The target was an anti-sigma factor antagonist from Streptomycetaceae.

Target sequence: MARATVFALRGELDHHSAVQLAEAADAALAGPRLQPLLVIDCADLDFCDSTGISTLVTIHQRLSARGGVLRLAAVPGSVARVFGLTGLDQAIGVFATAQRALADTLHPPTGDIPSSAPAARERQVEGR

Starting minibinder: NPPPGKPITVEFLKRRLKQVLAAGLEENFLYILDLFSYILKLSKEEARRVYEEVKEYVKRNNQ

The predicted pose of the binder on its target:
Amino acid sequence: MARATVFALRGELDHHSAVQLAEAADAALAGPRLQPLLVIDCADLDFCDSTGISTLVTIHQRLSARGGVLRLAAVPGSVARVFGLTGLDQAIGVFATAQRALADTLHPPTGDIPSSAPAARERQVEGR
Amino acid sequence: NPPPGKPITVEFLKRRLKQVLAAGLEENFLYILDLFSYILKLSKEEARRVYEEVKEYVKRNNQ
């Protein structure tokens, strides 16, 4: 049974907050192996430096190693530009919204809307 | 439509570097190599080998 976890980022993704994100991602990966899908929603993210980008890629590598998938939603233009220039957007799915990032799952979601960041919650979208 | 989640490997890096260098974008080439060296935790020697392999490949196949 595939499950999706949504992390909603706010403020800055830098060397300090990147630790919190990495720890939250590790906790989500320590759970049952259900082909995890992790969506990182950047809609309220104001700043992301190279440490933040490195952390996103590290999370991607760890998910890929376990058959899981990382998707990014609503990334700032600066992040989108780096991903395009480096080709990272060919390896990591980038979506306009978290809803679109979740819509590519083949499993109907169950559960409530996740709380604010850095919350790790399983979420399922009704209507499928 | 290729699925998201392709692994980021040294081969992925080399492929991107070949594209960028063939397009004559030397500053982007160096930026990408430096960023991926950090992300992939490449030693200085590994990064140098990637640099040399890509430059030689592009010389042989484009010039």

Every structure and outcome here came from a model's prediction of the interface, not from an experiment.

Leu35Pro, in the binder's second helix, was predicted to be very harmful. Leu35 had only grazed the target's Val82 and Thr86, yet with proline the model could not place the binder reliably. Proline lacks a backbone NH and probably disrupted the helix.

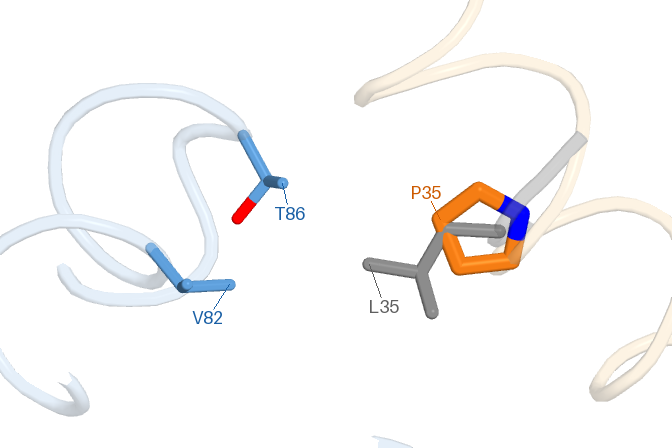
Leu35Pro laid onto the earlier pose, with the old side chain gray, the new one orange and target residues Val82 and Thr86 blue. Dashes in these pictures mark polar contacts in a single prediction; some don't hold up in repeat predictions, and the text doesn't count them.

Pro4Glu, in the binder's N-terminal loop, was expected to give a stronger binder and became the running best. Proline had just brushed the target's Ala91, whereas glutamate lay against its Val69 and formed a salt bridge with its Arg71, a likely source of the gain.

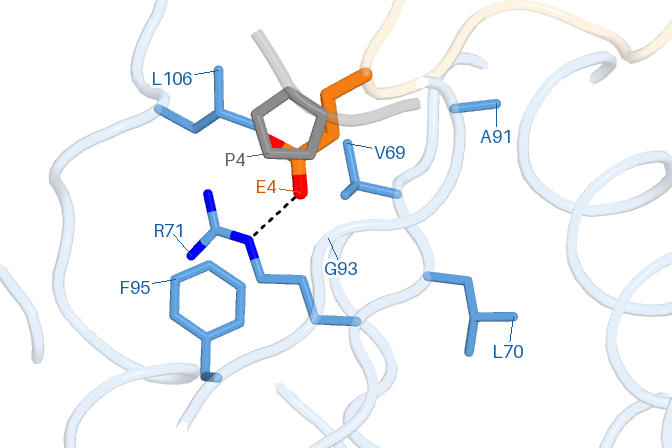
Pro4Glu with target residues including Val69, Arg71 and Ala91.

Glu4Asp was predicted to be deleterious. Aspartate kept the charge but held no lasting target contact, and new packing by the binder's Pro2 and Ile8 did not compensate. One methylene shorter, it apparently could not reach the target's Arg71.

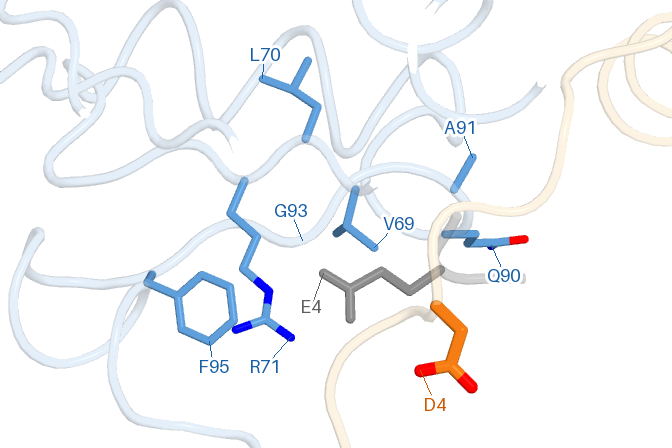
Glu4Asp with target residues including Val69 and Arg71.

With Ile32Glu, in the second helix, the design was far less likely to bind, by the model. Isoleucine had rested on the target's Leu85 and Thr86, and the variant had no dependable pose. Burying a carboxylate against this largely nonpolar patch was probably costly.

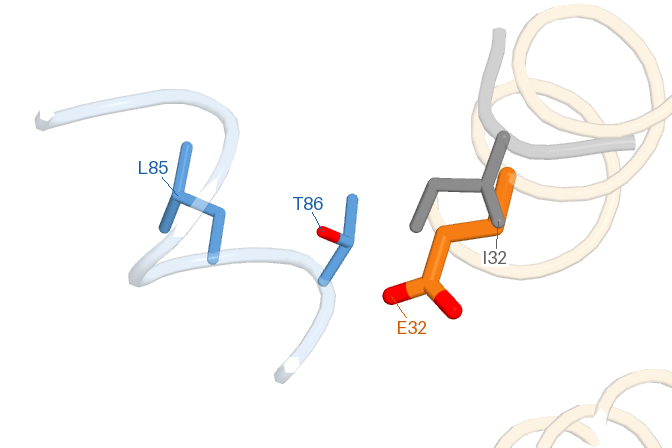
Ile32Glu beside the target's Leu85 and Thr86.

Arg16Leu, in the first helix, was expected to make a much weaker binder. Arginine had hydrogen-bonded to the backbone of the target's Gly84 and Leu85 and packed against its Thr86. A leucine side chain cannot donate such bonds, which may explain why no convincing complex emerged.

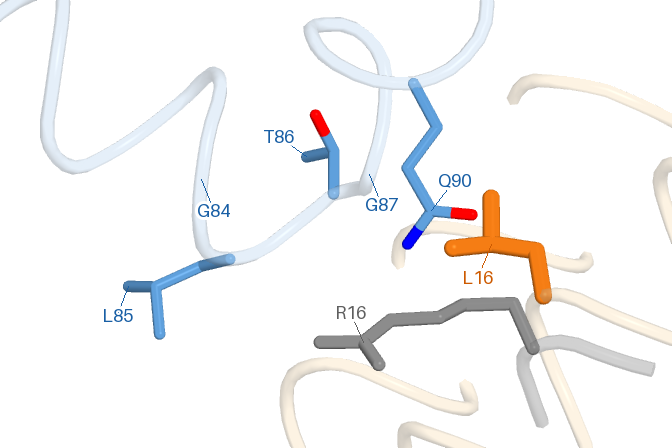
Arg16Leu near the target's Gly84, Leu85, Thr86 and Gly87.

Pro3Ser was predicted to be helpful and was carried forward alongside Glu4. Serine lay against the target's Gln90 as proline had, but the binder's Asn1 and the backbone of its Glu4 now hydrogen-bonded to the Gln90 backbone. Removing the rigid ring may have let the loop settle closer.

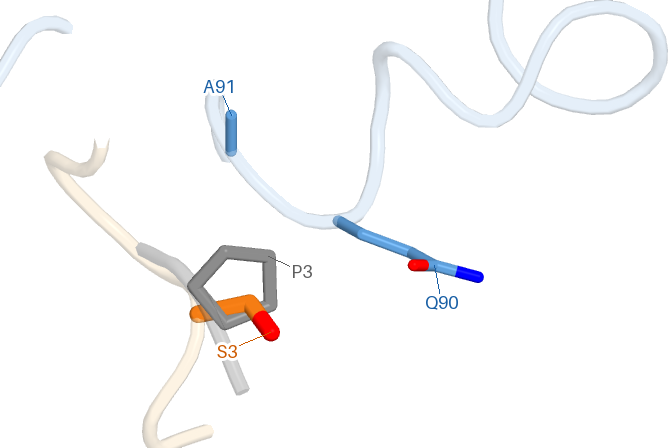
Pro3Ser with the target's Gln90 and Ala91.

Glu4Ala was inferior to the running best by the score. Alanine only skimmed the target's Gly68 and Val69, and both the Arg71 salt bridge and the backbone bond to Gln90 vanished. The binder's Asn1, Ser3 and Gly5 lost contacts too, suggesting that glutamate anchored the loop despite sitting near the target's like-charged Asp104.

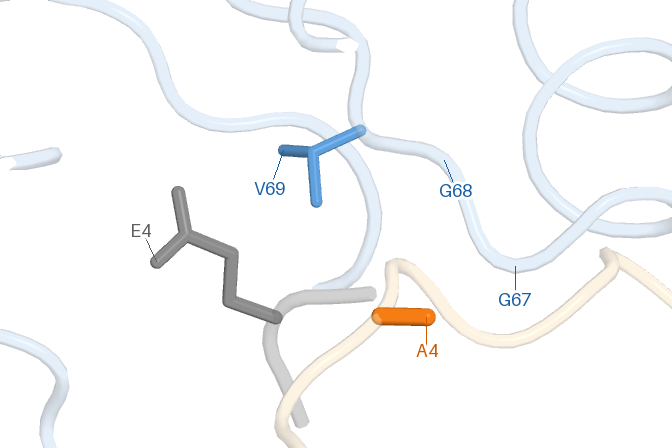
Glu4Ala, with the old binder laid onto the new pose, near the target's Gly67, Gly68 and Val69.

The model predicted Phe36Asn, in the second helix, to be highly deleterious. The ring had covered the target's Thr86 and Leu88, and without it the binder's placement became uncertain. A small polar amide was presumably a poor replacement for that hydrophobic surface.

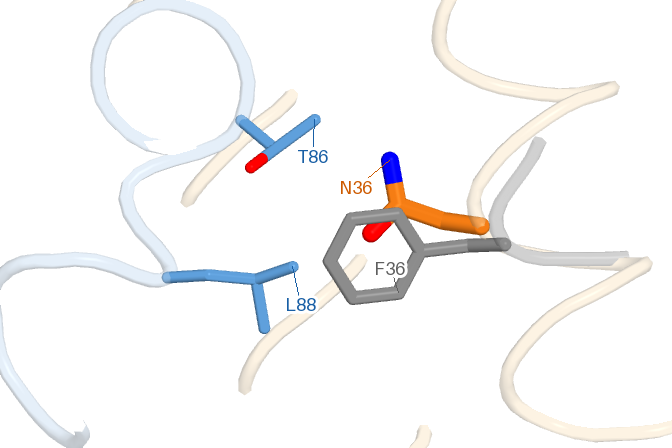
Phe36Asn laid onto the earlier pose, beside the target's Thr86 and Leu88.

Arg16Tyr left the design much less likely to bind, by the model. Tyrosine still hydrogen-bonded to the backbone of the target's Leu85 and packed along Leu85, Thr86 and Gly87, although the binder's Phe12 left the target's Leu88. These contacts hardly explained so large a drop; arginine's charge and flexible reach may have mattered.

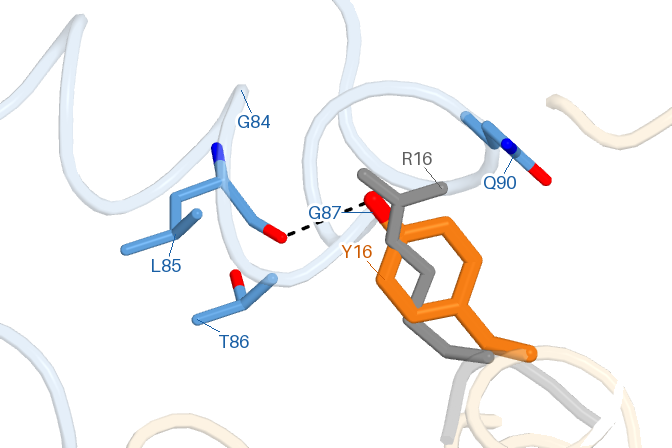
Arg16Tyr near the target's Gly84, Leu85, Thr86 and Gly87.

Ser3Gln was predicted to be neutral, and serine stayed. Both side chains rested on the target's Gln90, consistent with the earlier gain having come from removing proline rather than from serine itself.

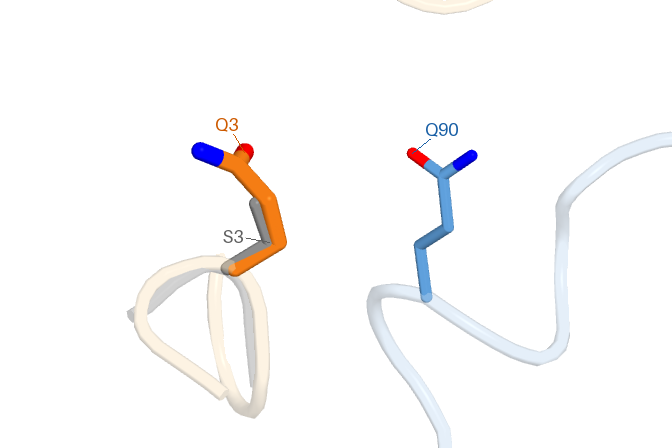
Ser3Gln beside the target's Gln90.

Ile39Leu, in the second helix, was predicted to be harmless but was not kept. Leucine met the target's Ser54 and Val57 just as its isomer had. The binder's Ile8 slipped off Val57 and its Phe12 off the target's Leu88, with little apparent cost.

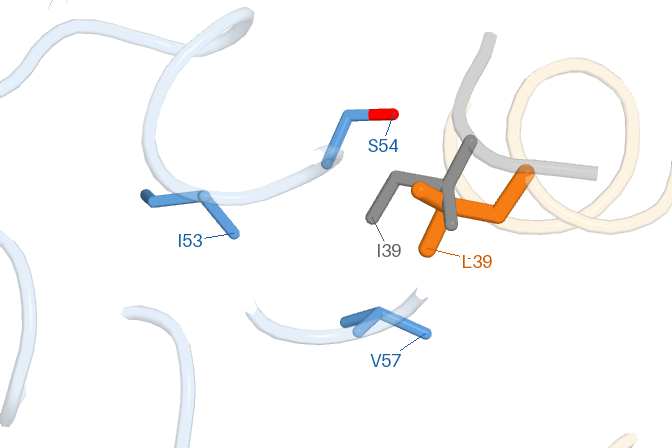
Ile39Leu with the target's Ile53, Ser54 and Val57.

A far weaker binder was expected from Ile32Trp. Tryptophan still touched the target's Leu85 and Thr86, but the binder's Ile8, Phe12 and Asn28 lost their packing on the target's His60, Leu88 and Leu85, respectively. The bulky indole probably pushed the surfaces out of register.

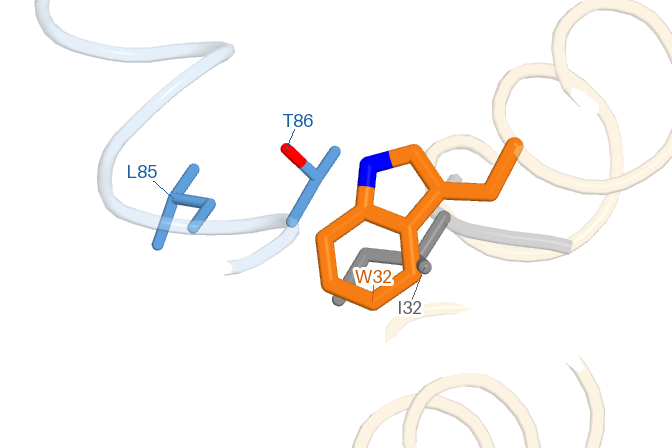
Ile32Trp beside the target's Leu85 and Thr86.

Asn28Asp, Ile32Thr and Tyr38Phe, all in the second helix, were together predicted to be beneficial and became the running best. Asp28 stayed on the target's Leu85, while Thr32, compact and β-branched like isoleucine, kept only Thr86. Phe38 retained tyrosine's packing on the target's Ser50, Thr51 and Ser54 without the hydrogen bond to Thr51. Elsewhere, the binder's Ile8 and Phe12 gained the target's Ala91 and Arg16 gained its Gly87, though Phe12 left Leu88. No single substitution could be credited.

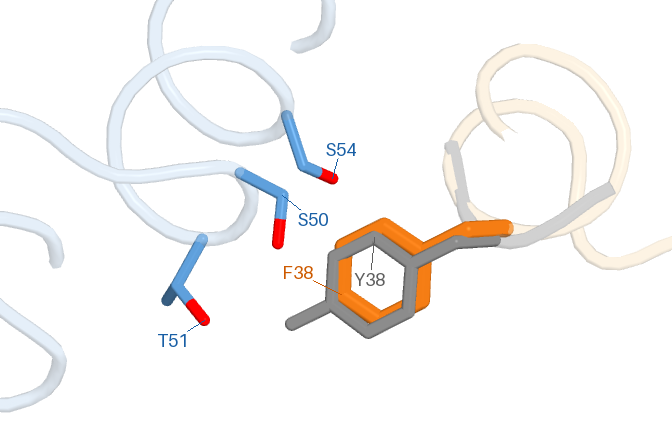
Tyr38Phe with the target's Ser50, Thr51 and Ser54.

Glu4Lys, Lys6Arg and Leu35Ile together were far inferior by the score. Lys4 lost the salt bridge to the target's Arg71 and the backbone bond to its Gln90, and scarcely met Val69. Arg6 kept the backbone bond to the target's His60 and added contacts with Ala91, while Ile35 packed on its Thr86. The binder's Pro2 and Ser3 found new partners as Asn1, Ser3 and Gly5 lost old ones. Charge reversal near Arg71 was a plausible cause, but was not isolated.

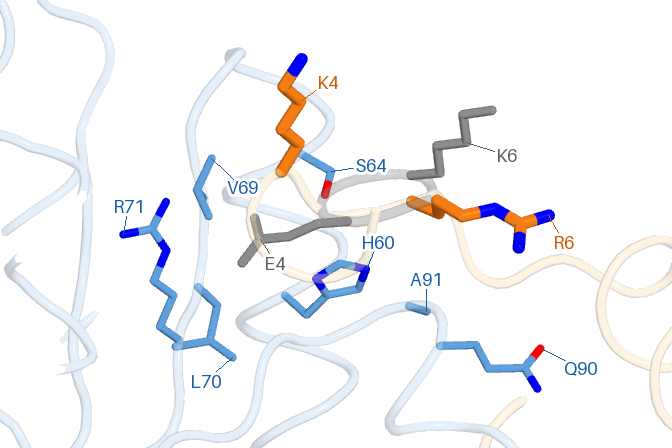
Glu4Lys and Lys6Arg with target residues including His60, Val69, Arg71, Gln90 and Ala91.

The combination of Glu4Pro, Arg16Trp and Phe38Leu was predicted to be severely harmful and yielded no trustworthy pose. It removed the acid that paired with the target's Arg71, the arginine that bonded to its Gly84 and Leu85, and the ring over its Ser50, Thr51 and Ser54. Earlier variants implicated the first two changes, but their shares were unknown.

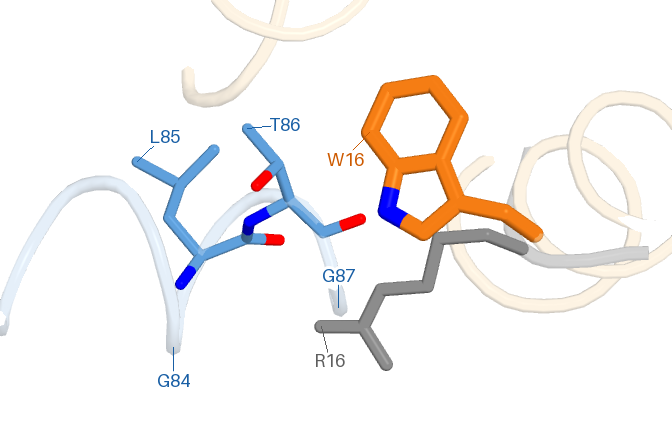
Arg16Trp laid onto the earlier pose, near the target's Gly84, Leu85, Thr86 and Gly87.

Arg16Lys, Tyr31Trp and Ile39Val together were expected to give a much weaker binder. Lys16 stayed against the target's Thr86 and Gly87 but made neither of arginine's backbone hydrogen bonds. Trp31 kept the target's Val82 while losing Leu85 and Thr86, and Val39 kept Val57 while losing Ser54. The binder's Pro7 and Leu35 gained packing, and its Ile8 and Phe12 lost some. Positive charge alone seemed unable to replace arginine's bonding, though any of the substitutions could have caused the decline.

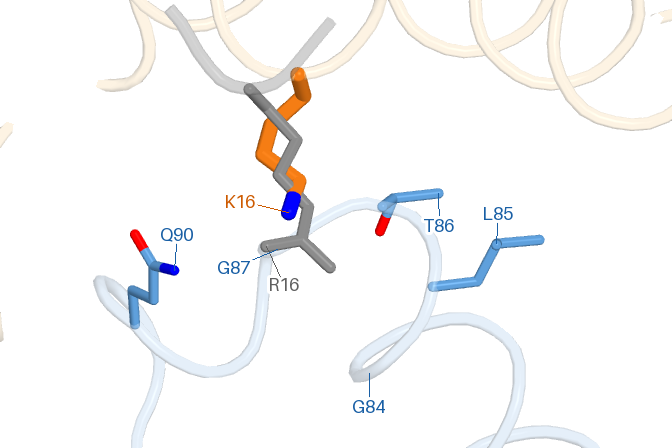
Arg16Lys near the target's Gly84, Leu85, Thr86 and Gly87.

The best design overall carried Pro3Ser, Pro4Glu, Asn28Asp, Ile32Thr and Tyr38Phe. It was expected to be a far stronger binder than the starting design, and its interface was predicted with confidence.

Final sequence: NPSEGKPITVEFLKRRLKQVLAAGLEEDFLYTLDLFSFILKLSKEEARRVYEEVKEYVKRNNQ

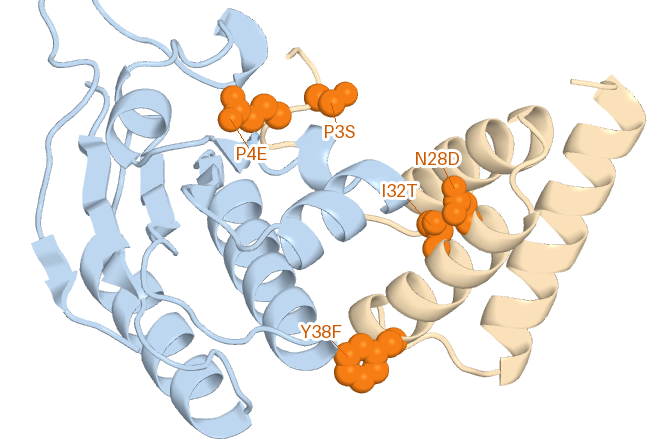
The final complex, with the target pale blue, the binder pale orange and side chains that differ from the start as orange spheres.

The predictions favored a binder that closely covered the target's stretch from Gly84 to Leu88. That meant arginine at binder position 16 to hydrogen-bond to the target backbone, a large hydrophobic side chain such as phenylalanine at 36, and a compact, uncharged one such as isoleucine or threonine at 32. The binder's Phe12, Asp28 and Tyr31 also lay on this stretch. On the neighboring target helix, the favored designs placed an aromatic ring from position 38 over Ser50, Thr51 and Ser54, and isoleucine or leucine from position 39 on Ser54 and Val57. The binder's Ile8, never varied, bridged the two regions.

In the binder's N-terminal loop, the predictions favored glutamate at position 4, long enough to reach the target's Arg71, and serine or glutamine at 3, with backbone hydrogen bonds to the target's His60, Gln61, Ser64, Gln90 and Ala91 holding the loop down. They disfavored proline at binder positions 3, 4 and 35, shortening or neutralizing Glu4, replacing Arg16, an acid or a bulky ring at 32, and a small polar residue at 36.